User: The target is desulfoferrodoxin from Erysipelotrichia.

Target sequence: MRFYKCDICGNFVAMVEDSGVNPFCCGQKMTEVVANTQEEVATEKHIPVIEVKDNKAIITVGDVLHPMIKVHWIEWILLVTTEGNKRKVLSPNDAPVAEFALLPNEKVLSAYAYCNLHGLWKRDNN

Starting nanobody, numbered sequentially: QVQLVESGGGLVQPGRSLRLSCAASGYVNSSWPMAWYRQAPGKQRELVASILSSGYKEYADSVKGRFTISRDNGKNTVYLQMNSLKPEDTAVYYCNVNAGIYWGQGTQVTVSS

In silico complex, binder last:
């Protein structure tokens, strides 16, 4: 899944169907937001942890819980499955966790988390 | 599009100070967070400090009390004041703007006798 953000207005988009052509916003090409897949040495961790149990996917950010304060928080978690994608919006007072119901035979493919300070992070469910 | 240029690196003795600057050219949104990262040889990139447009700051534990991040929105510039430098601070320092989107080429800091 590819993501783009407008430098001018802040529009943030995910490509529902991806033709390979970069979208435009505010008169210019949008900037691709590329997910980080490797942890950095930092006080908090950003790569989502995926747990699947009892027809639920539980996504926690990250191995060490990420801060959830007004100036620094995980804005949303997005789950990609064999049935599509699901997104949970988070607020600063929430835990950095999202739960998603799964249908029978629905498989988790990946999870994304977006930090307002440190960008987009991804885990593939191999 | 934004280009970032770091400056102010160099070779210094332990206990000395350096001040890094990162100037952004092109369109810069004043609401974007700015950050400094570093990468030592053979190690993963480490977050050193970040600063919001509001002035809210965060630091890695290893640099708290020694390093200060600041920004000048009028000049689209972020600074890192590095005091009491240690050999462990030796790394290439990278500027980051817009939450991981734009990166500079880096400036070398070497702390050695």
């Amino acid at each position: 899944m590819r993501f783009y953000k407008c430098d001018i207005c802040g529009n943030f988009v995910a490509m529902v169907e991806d033709s390979g052509v970069n979208p435009f916003c505010c008169g210019q090409k949008m900037t691709e937001v590329v997910a980080n897949t490797q942890e950095e040495v930092a006080t908090e961790k950003h790569i989502p942890v995926i747990e699947v149990k009892d027809n639920k996917a539980i996504i926690t950010v990250g191995d060490v819980l990420h801060p959830m304060i007004k100036v620094h928080w995980i804005e949303w978690i997005l789950l990609v499955t064999t049935e599509g994608n699901k997104r949970k919006v988070l607020s600063p007072n929430d835990a950095p966790v999202a739960e998603f119901a799964l249908l029978p035979n629905e498989k988790v493919l990946s999870a994304y988390a977006y930090c307002n300070l440190h960008g987009l992070w991804k885990r593939d469910n191999n | 599009q934004v280009q970032l240029v770091e400056s102010g690196g160099g070779l210094v003795q332990p206990g000395r100070s350096l001040r890094l600057s990162c100037a952004a050219s092109g369109y810069v949104n004043s609401s974007w967070p700015m950050a400094w990262y570093r990468q030592a040889p053979g190690k993963q990139r480490e977050l050193v400090a970040s600063i919001l447009s509001s002035g809210y700051k965060e630091y890695a534990d290893s640099v708290k009390g020694r390093f200060t991040i600041s920004r000048d929105n009028g000049k689209n510039t972020v600074y890192l004041q590095m005091n009491s430098l240690k050999p462990e601070d030796t790394a290439v320092y990278y500027c980051n703007v817009n939450a991981g989107i734009y990166w500079g080429q880096g400036t070398q800091v070497t702390v050695s006798s």

Expert: All structures and binding effects here are model predictions, so experiments might show something different.

User: What does Asn98→Gly do in the nanobody's CDR3?

Expert: The starting design has no reliable placement on the target, so Asn98 has no known partners. The mutation is computed to be unfavorable. Glycine may loosen the loop, but no contacts explain the result.

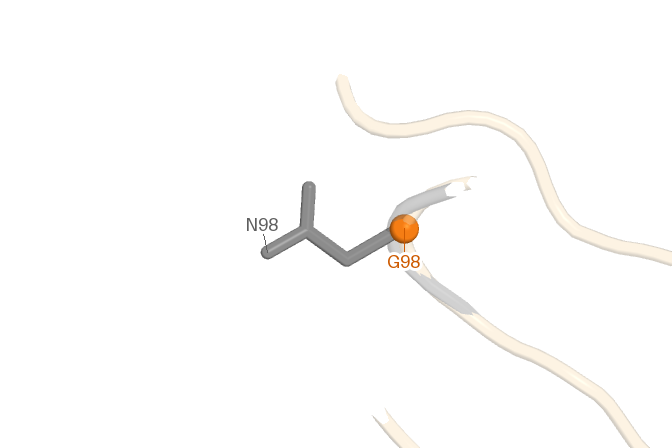
Asn98→Gly, with no target residue near enough to draw; close-ups show old side chains in gray, new ones in orange and target residues in blue. Each close-up shows one of several predicted models, with close polar atoms joined by dashes; only those that persist from model to model count as bonds in the text.

User: And Asn29→Gln, in CDR1?

Expert: Asn29's contacts are likewise unknown. With the longer amide, the nanobody is less likely to bind, by the model, and its placement stays uncertain.

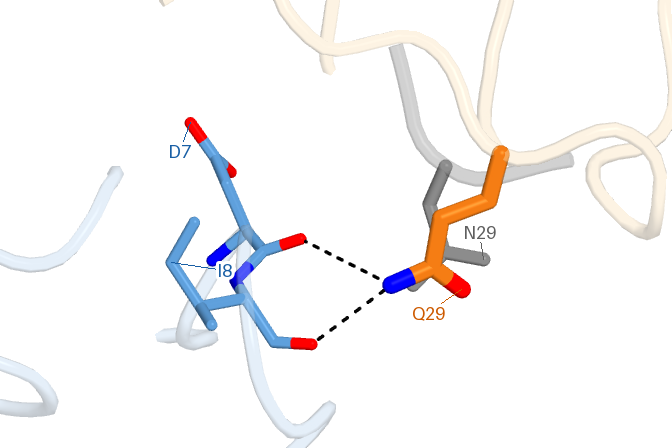
Asn29→Gln, with target Asp7 and Ile8.

User: How about Tyr27→Leu + Asn98→Asp?

Expert: Neither original residue, in CDR1 or CDR3, has an established partner. The pair is computed to be unfavorable. Removing a ring and adding a charge together leaves the cause open.

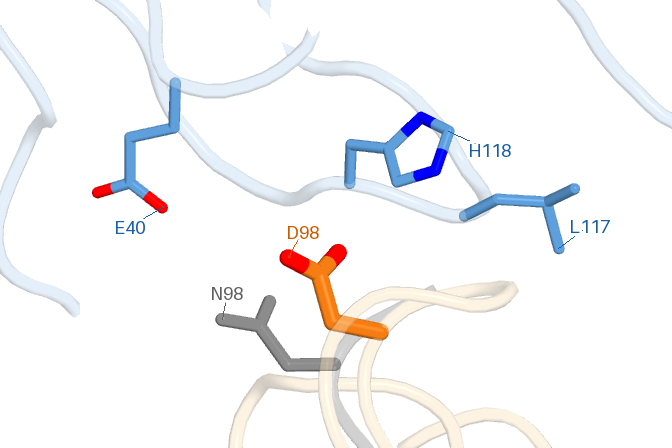
Asn98→Asp, with target Glu40, Leu117 and His118.

User: What about Gly100→Leu, in CDR3?

Expert: Gly100 has no defined contacts. The mutation is computed to be about neutral. The added bulk brings no settled binding mode, and the starting design stays.

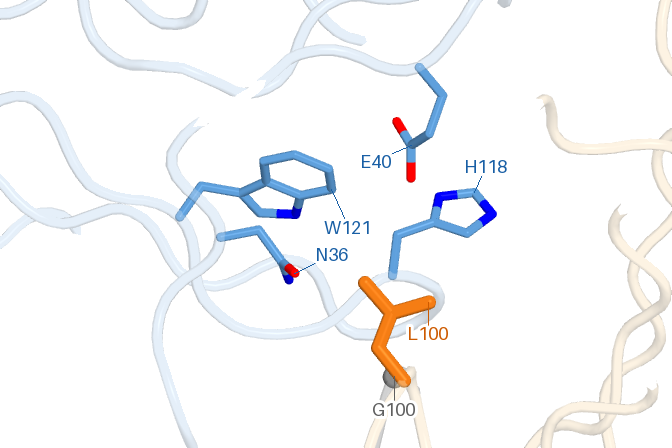
Gly100→Leu, with target Glu40, His118 and Trp121.

User: Next door, Ile101→Arg?

Expert: What Ile101 touches is unresolved. By the model, swapping this hydrophobic residue for a positive one makes binding less likely, with no dependable structure to show why.

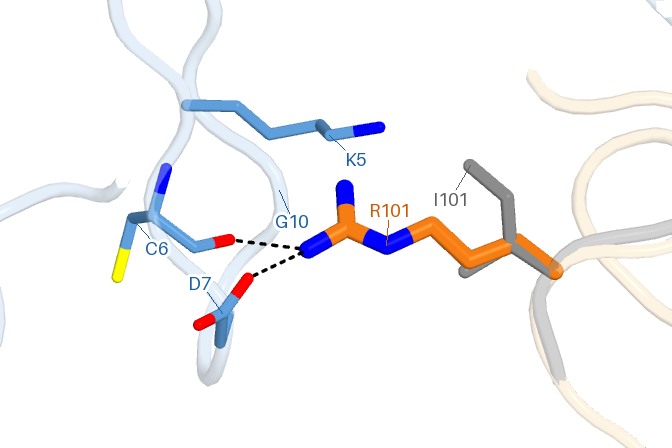
Ile101→Arg, with target Lys5, Cys6 and Asp7.

User: What happens with Tyr27→Asn + Ser50→Asn?

Expert: Ser50 is in CDR2 and, like Tyr27, has no assignable partner. Together the mutations are computed to be unfavorable. The complex remains ill defined, and their effects cannot be separated.

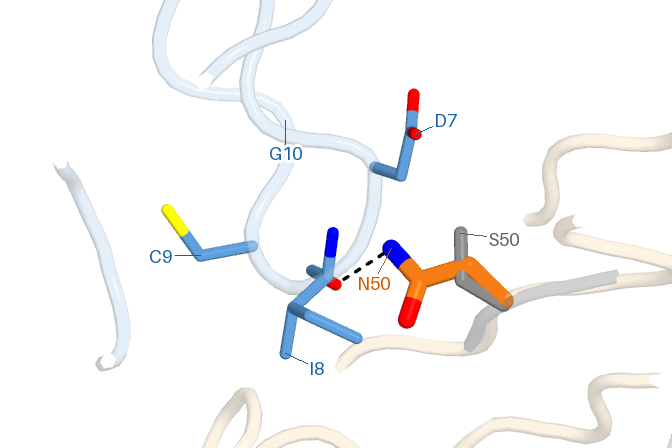
Ser50→Asn, with target Asp7, Ile8 and Cys9.

User: And Tyr102→Ala, in CDR3?

Expert: Tyr102's contacts cannot be read either. Trimming it is computed to be unfavorable. The ring or its hydroxyl may be useful, though no trustworthy structure confirms that here.

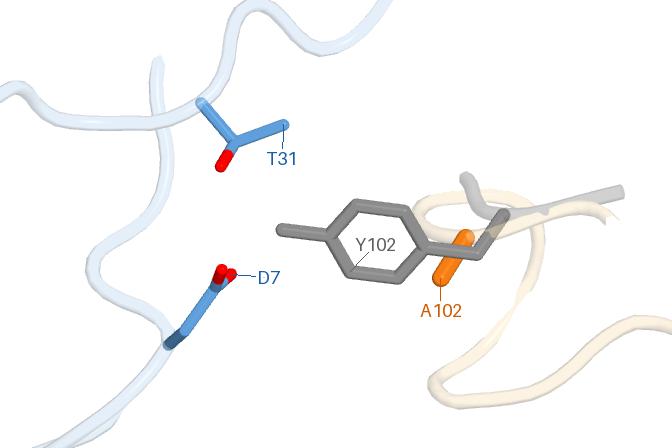
Tyr102→Ala, with target Asp7 and Thr31.

User: What of Val28→Ile + Asn29→Ser?

Expert: These CDR1 neighbors have no identifiable partners. The variant is less likely to bind, by the model. It too lacks a clear placement, leaving the result unexplained.

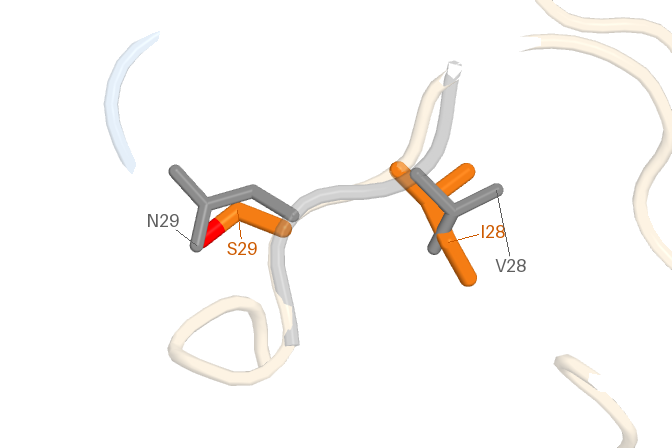
Val28→Ile + Asn29→Ser, with no target residue near enough to draw.

User: How does Tyr56→Trp + Gly100→Asn fare?

Expert: Neither Tyr56, in CDR2, nor Gly100 has known contacts. This step is computed to be favorable and becomes the best design so far. A defined complex emerges: Trp56 lies against target Val71, His72 and Leu117, while Asn100 rests on target His118 and hydrogen-bonds to its backbone. A broad ring plausibly suits that largely hydrophobic patch, and the amide may anchor CDR3, but neither mutation can take the credit alone.

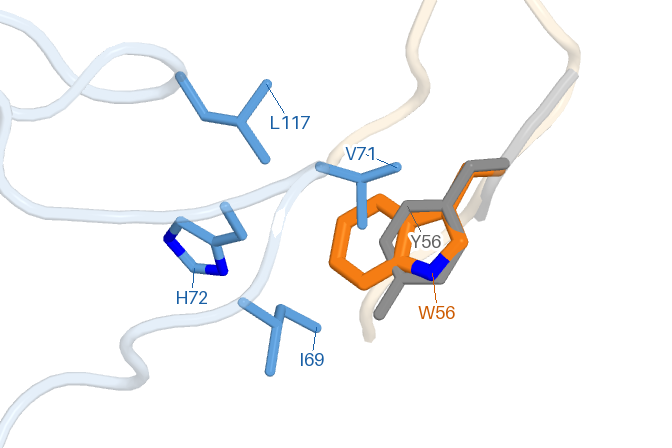
Tyr56→Trp, with target Ile69, Val71, His72 and Leu117.

User: From there, Asn100→Gln + Ile101→Thr?

Expert: Asn100 holds target His118, and Ile101 sits against target Thr31 and Val33. The model makes this variant far less likely to bind. The defined placement disappears. Glutamine may overreach the backbone bond, or threonine may offer too little hydrophobic surface, or both.

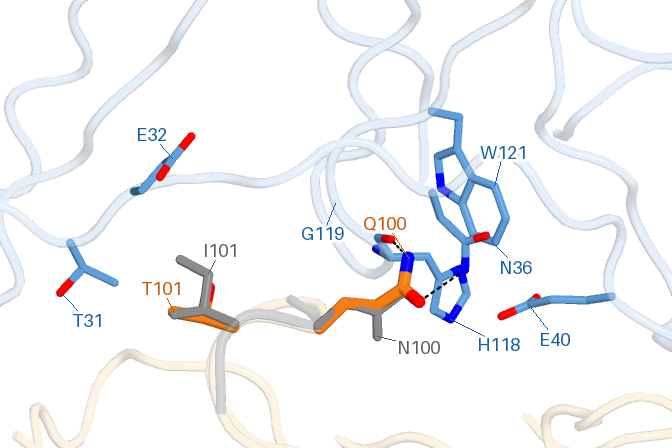
Asn100→Gln + Ile101→Thr, with target Thr31, His118 and Gly119.

User: What does Tyr27→Gln do?

Expert: In the best design so far, Tyr27 leans on target Asp7 and Ile8. Replacing it is computed to be unfavorable. Gln27 only grazes target Gln28, and the nanobody's Asn29 loses its hydrogen bond to the target's Ile8 backbone. The ring probably helps seat CDR1.

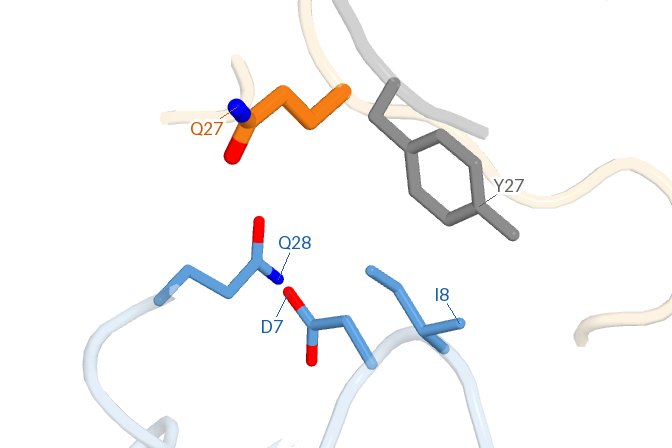
Tyr27→Gln, with target Asp7, Ile8 and Gln28.

User: And Tyr27→Arg?

Expert: This removes the same ring from target Asp7 and Ile8. Binding becomes less likely, by the model. Arg27 touches and hydrogen-bonds to target Gln28 instead of pairing with Asp7. The nanobody also loses Asn29's bond to target Ile8, Tyr37's contact with target Val41 and Ile101's with target Val33, which apparently outweighs the new bond.

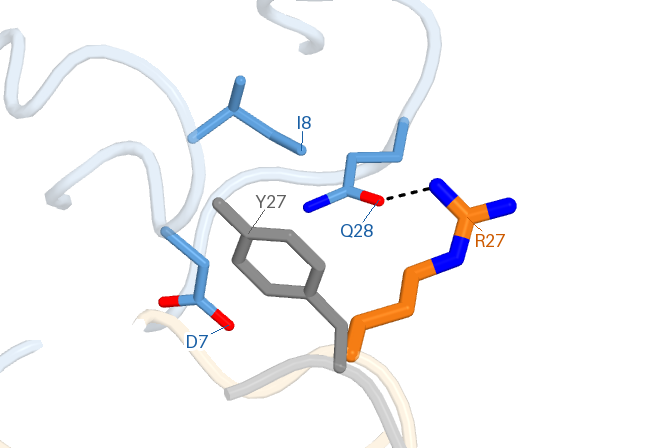
Tyr27→Arg, with target Asp7, Ile8 and Gln28.

User: What about Ser50→Asp?

Expert: Ser50 hydrogen-bonds to target His118. The mutation is computed to be favorable and is carried forward. Asp50 keeps that bond and also presses against the histidine, perhaps because a carboxylate reaches further and is a stronger acceptor. The gain comes despite lost contacts between nanobody Tyr37 and target Val41, nanobody Gln44 and the target's Gln38 backbone, and nanobody Trp56 and target His72.

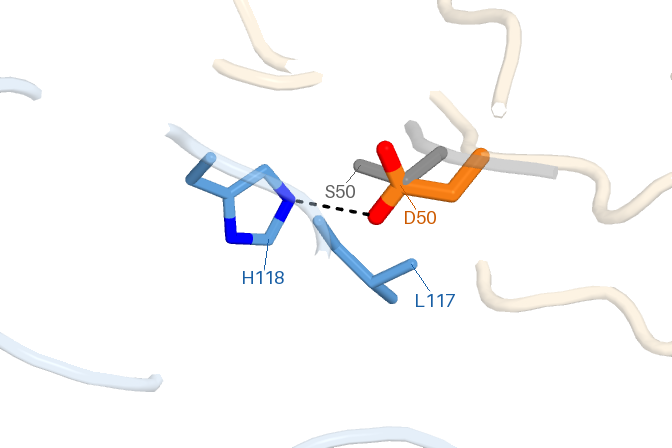
Ser50→Asp, with target Leu117 and His118.

User: With Asp50 in place, Asn29→Gly + Tyr102→Asp?

Expert: Asn29 hydrogen-bonds to the backbone of target Asp7 and Ile8, while Tyr102 touches and hydrogen-bonds to target Asp7 and Thr31. The combination is computed to be strongly unfavorable, and no reliable placement survives. Glycine lacks the amide, and Asp102 could repel target Asp7. Either might be responsible.

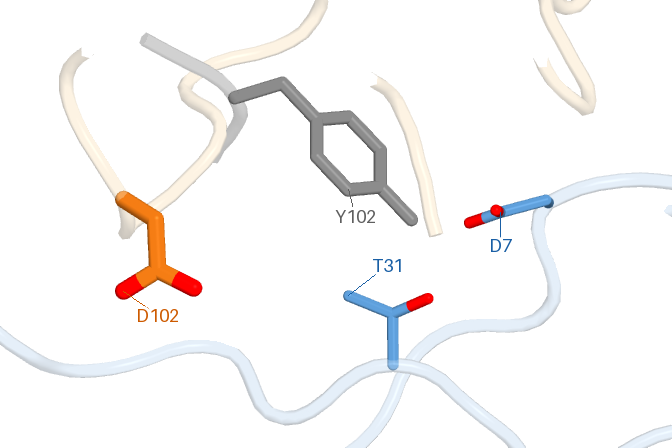
Tyr102→Asp, with target Asp7 and Thr31.

User: How does Val28→Ile + Asn29→Ser do on this background?

Expert: Val28 makes no lasting target contact, whereas Asn29 grips the backbone of target Asp7 and Ile8. By the model, the variant is less likely to bind. Neither new residue engages the target steadily. Serine may be too short for those bonds, though Ile28 could also contribute.

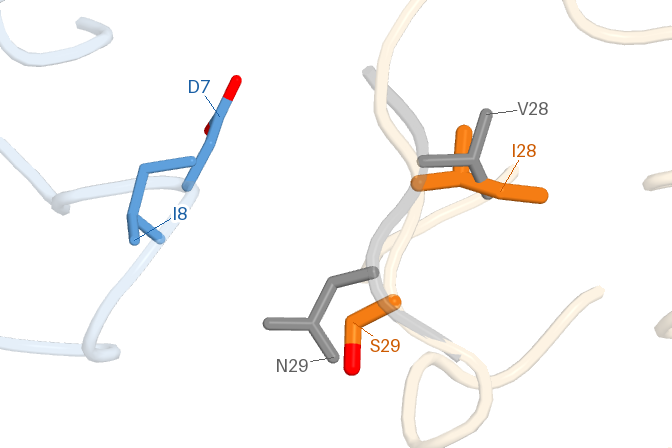
Val28→Ile + Asn29→Ser, with target Asp7 and Ile8.

User: And Tyr27→Arg alongside Asp50?

Expert: Tyr27 still covers target Asp7 and Ile8. Arginine is again computed to be unfavorable. It hydrogen-bonds to target Gln28, while Asn29 loses its bonds to the backbone of target Asp7 and Ile8. This supports the idea that the ring positions its neighbor.

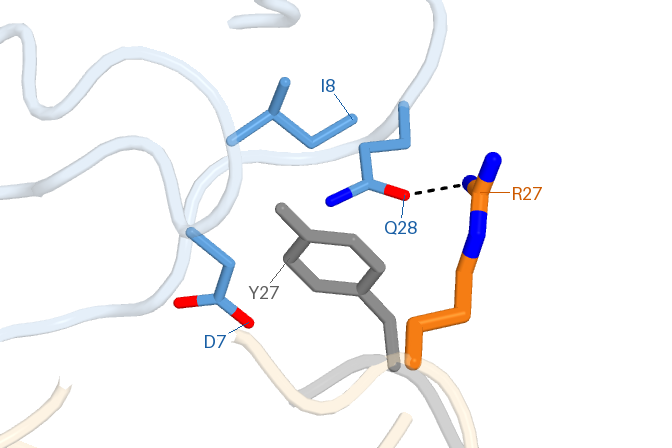
Tyr27→Arg, with target Asp7, Ile8 and Gln28.

User: What does Leu52→Ile do, in CDR2?

Expert: Leu52 nestles against target Val71 and Leu117. With isoleucine, the nanobody is more likely to bind, by the model, and the mutation is kept. Ile52 touches the same residues, so the contacts do not explain the gain. Its branching near the backbone may give a snugger fit.

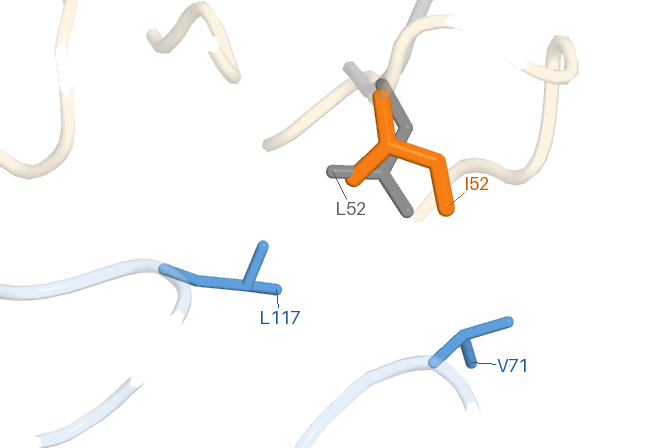
Leu52→Ile, with target Val71 and Leu117.

User: Which design comes out best overall?

Expert: The one carrying Ser50→Asp + Leu52→Ile + Tyr56→Trp + Gly100→Asn. By the model, it is far more likely to bind than the starting design, although its interface is predicted with only moderate confidence.

Final sequence: QVQLVESGGGLVQPGRSLRLSCAASGYVNSSWPMAWYRQAPGKQRELVADIISSGWKEYADSVKGRFTISRDNGKNTVYLQMNSLKPEDTAVYYCNVNANIYWGQGTQVTVSS

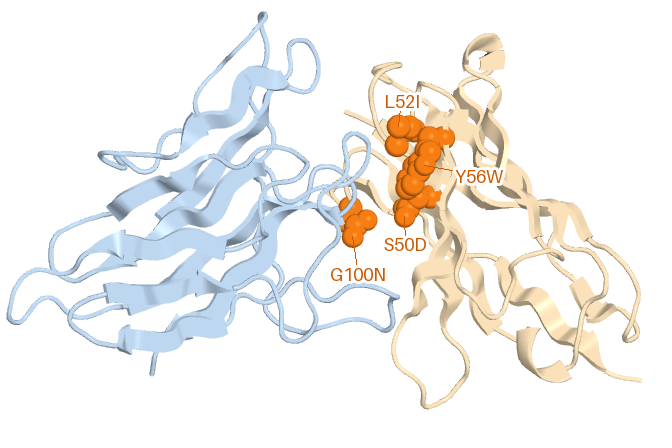
The whole final complex, with the target in pale blue, the nanobody in pale orange and side chains that differ from the start as orange spheres.

User: What does this target want from a binder?

Expert: The predictions favor hydrophobic cover for target Val71 and Leu117, supplied by Ile52 and Trp56, with nanobody Pro33 and Ala99 also meeting Leu117. At target His118, they favor short hydrogen-bonding side chains: Asp50 and Asn100, though the latter's benefit is never isolated.

Around target Asp7 and Ile8, they favor aromatic rings at nanobody positions 27 and 102 and an asparagine at 29 that reaches the target's backbone. Nanobody Trp32 also contacts Asp7. In the framework, Arg45 and Leu47 make backbone hydrogen bonds with target Val41, and nanobody Glu58 in CDR2 bonds to target His72 while sitting near the like-charged target Glu44. None of these supporting residues is varied.

The predictions argue against flexible polar side chains at nanobody position 27, and against replacing Asn98, Asn29, Ile101 or Tyr102 with the residues tried. The largest computed losses come from paired mutations that disturb either Asn100 and Ile101 or Asn29 and Tyr102.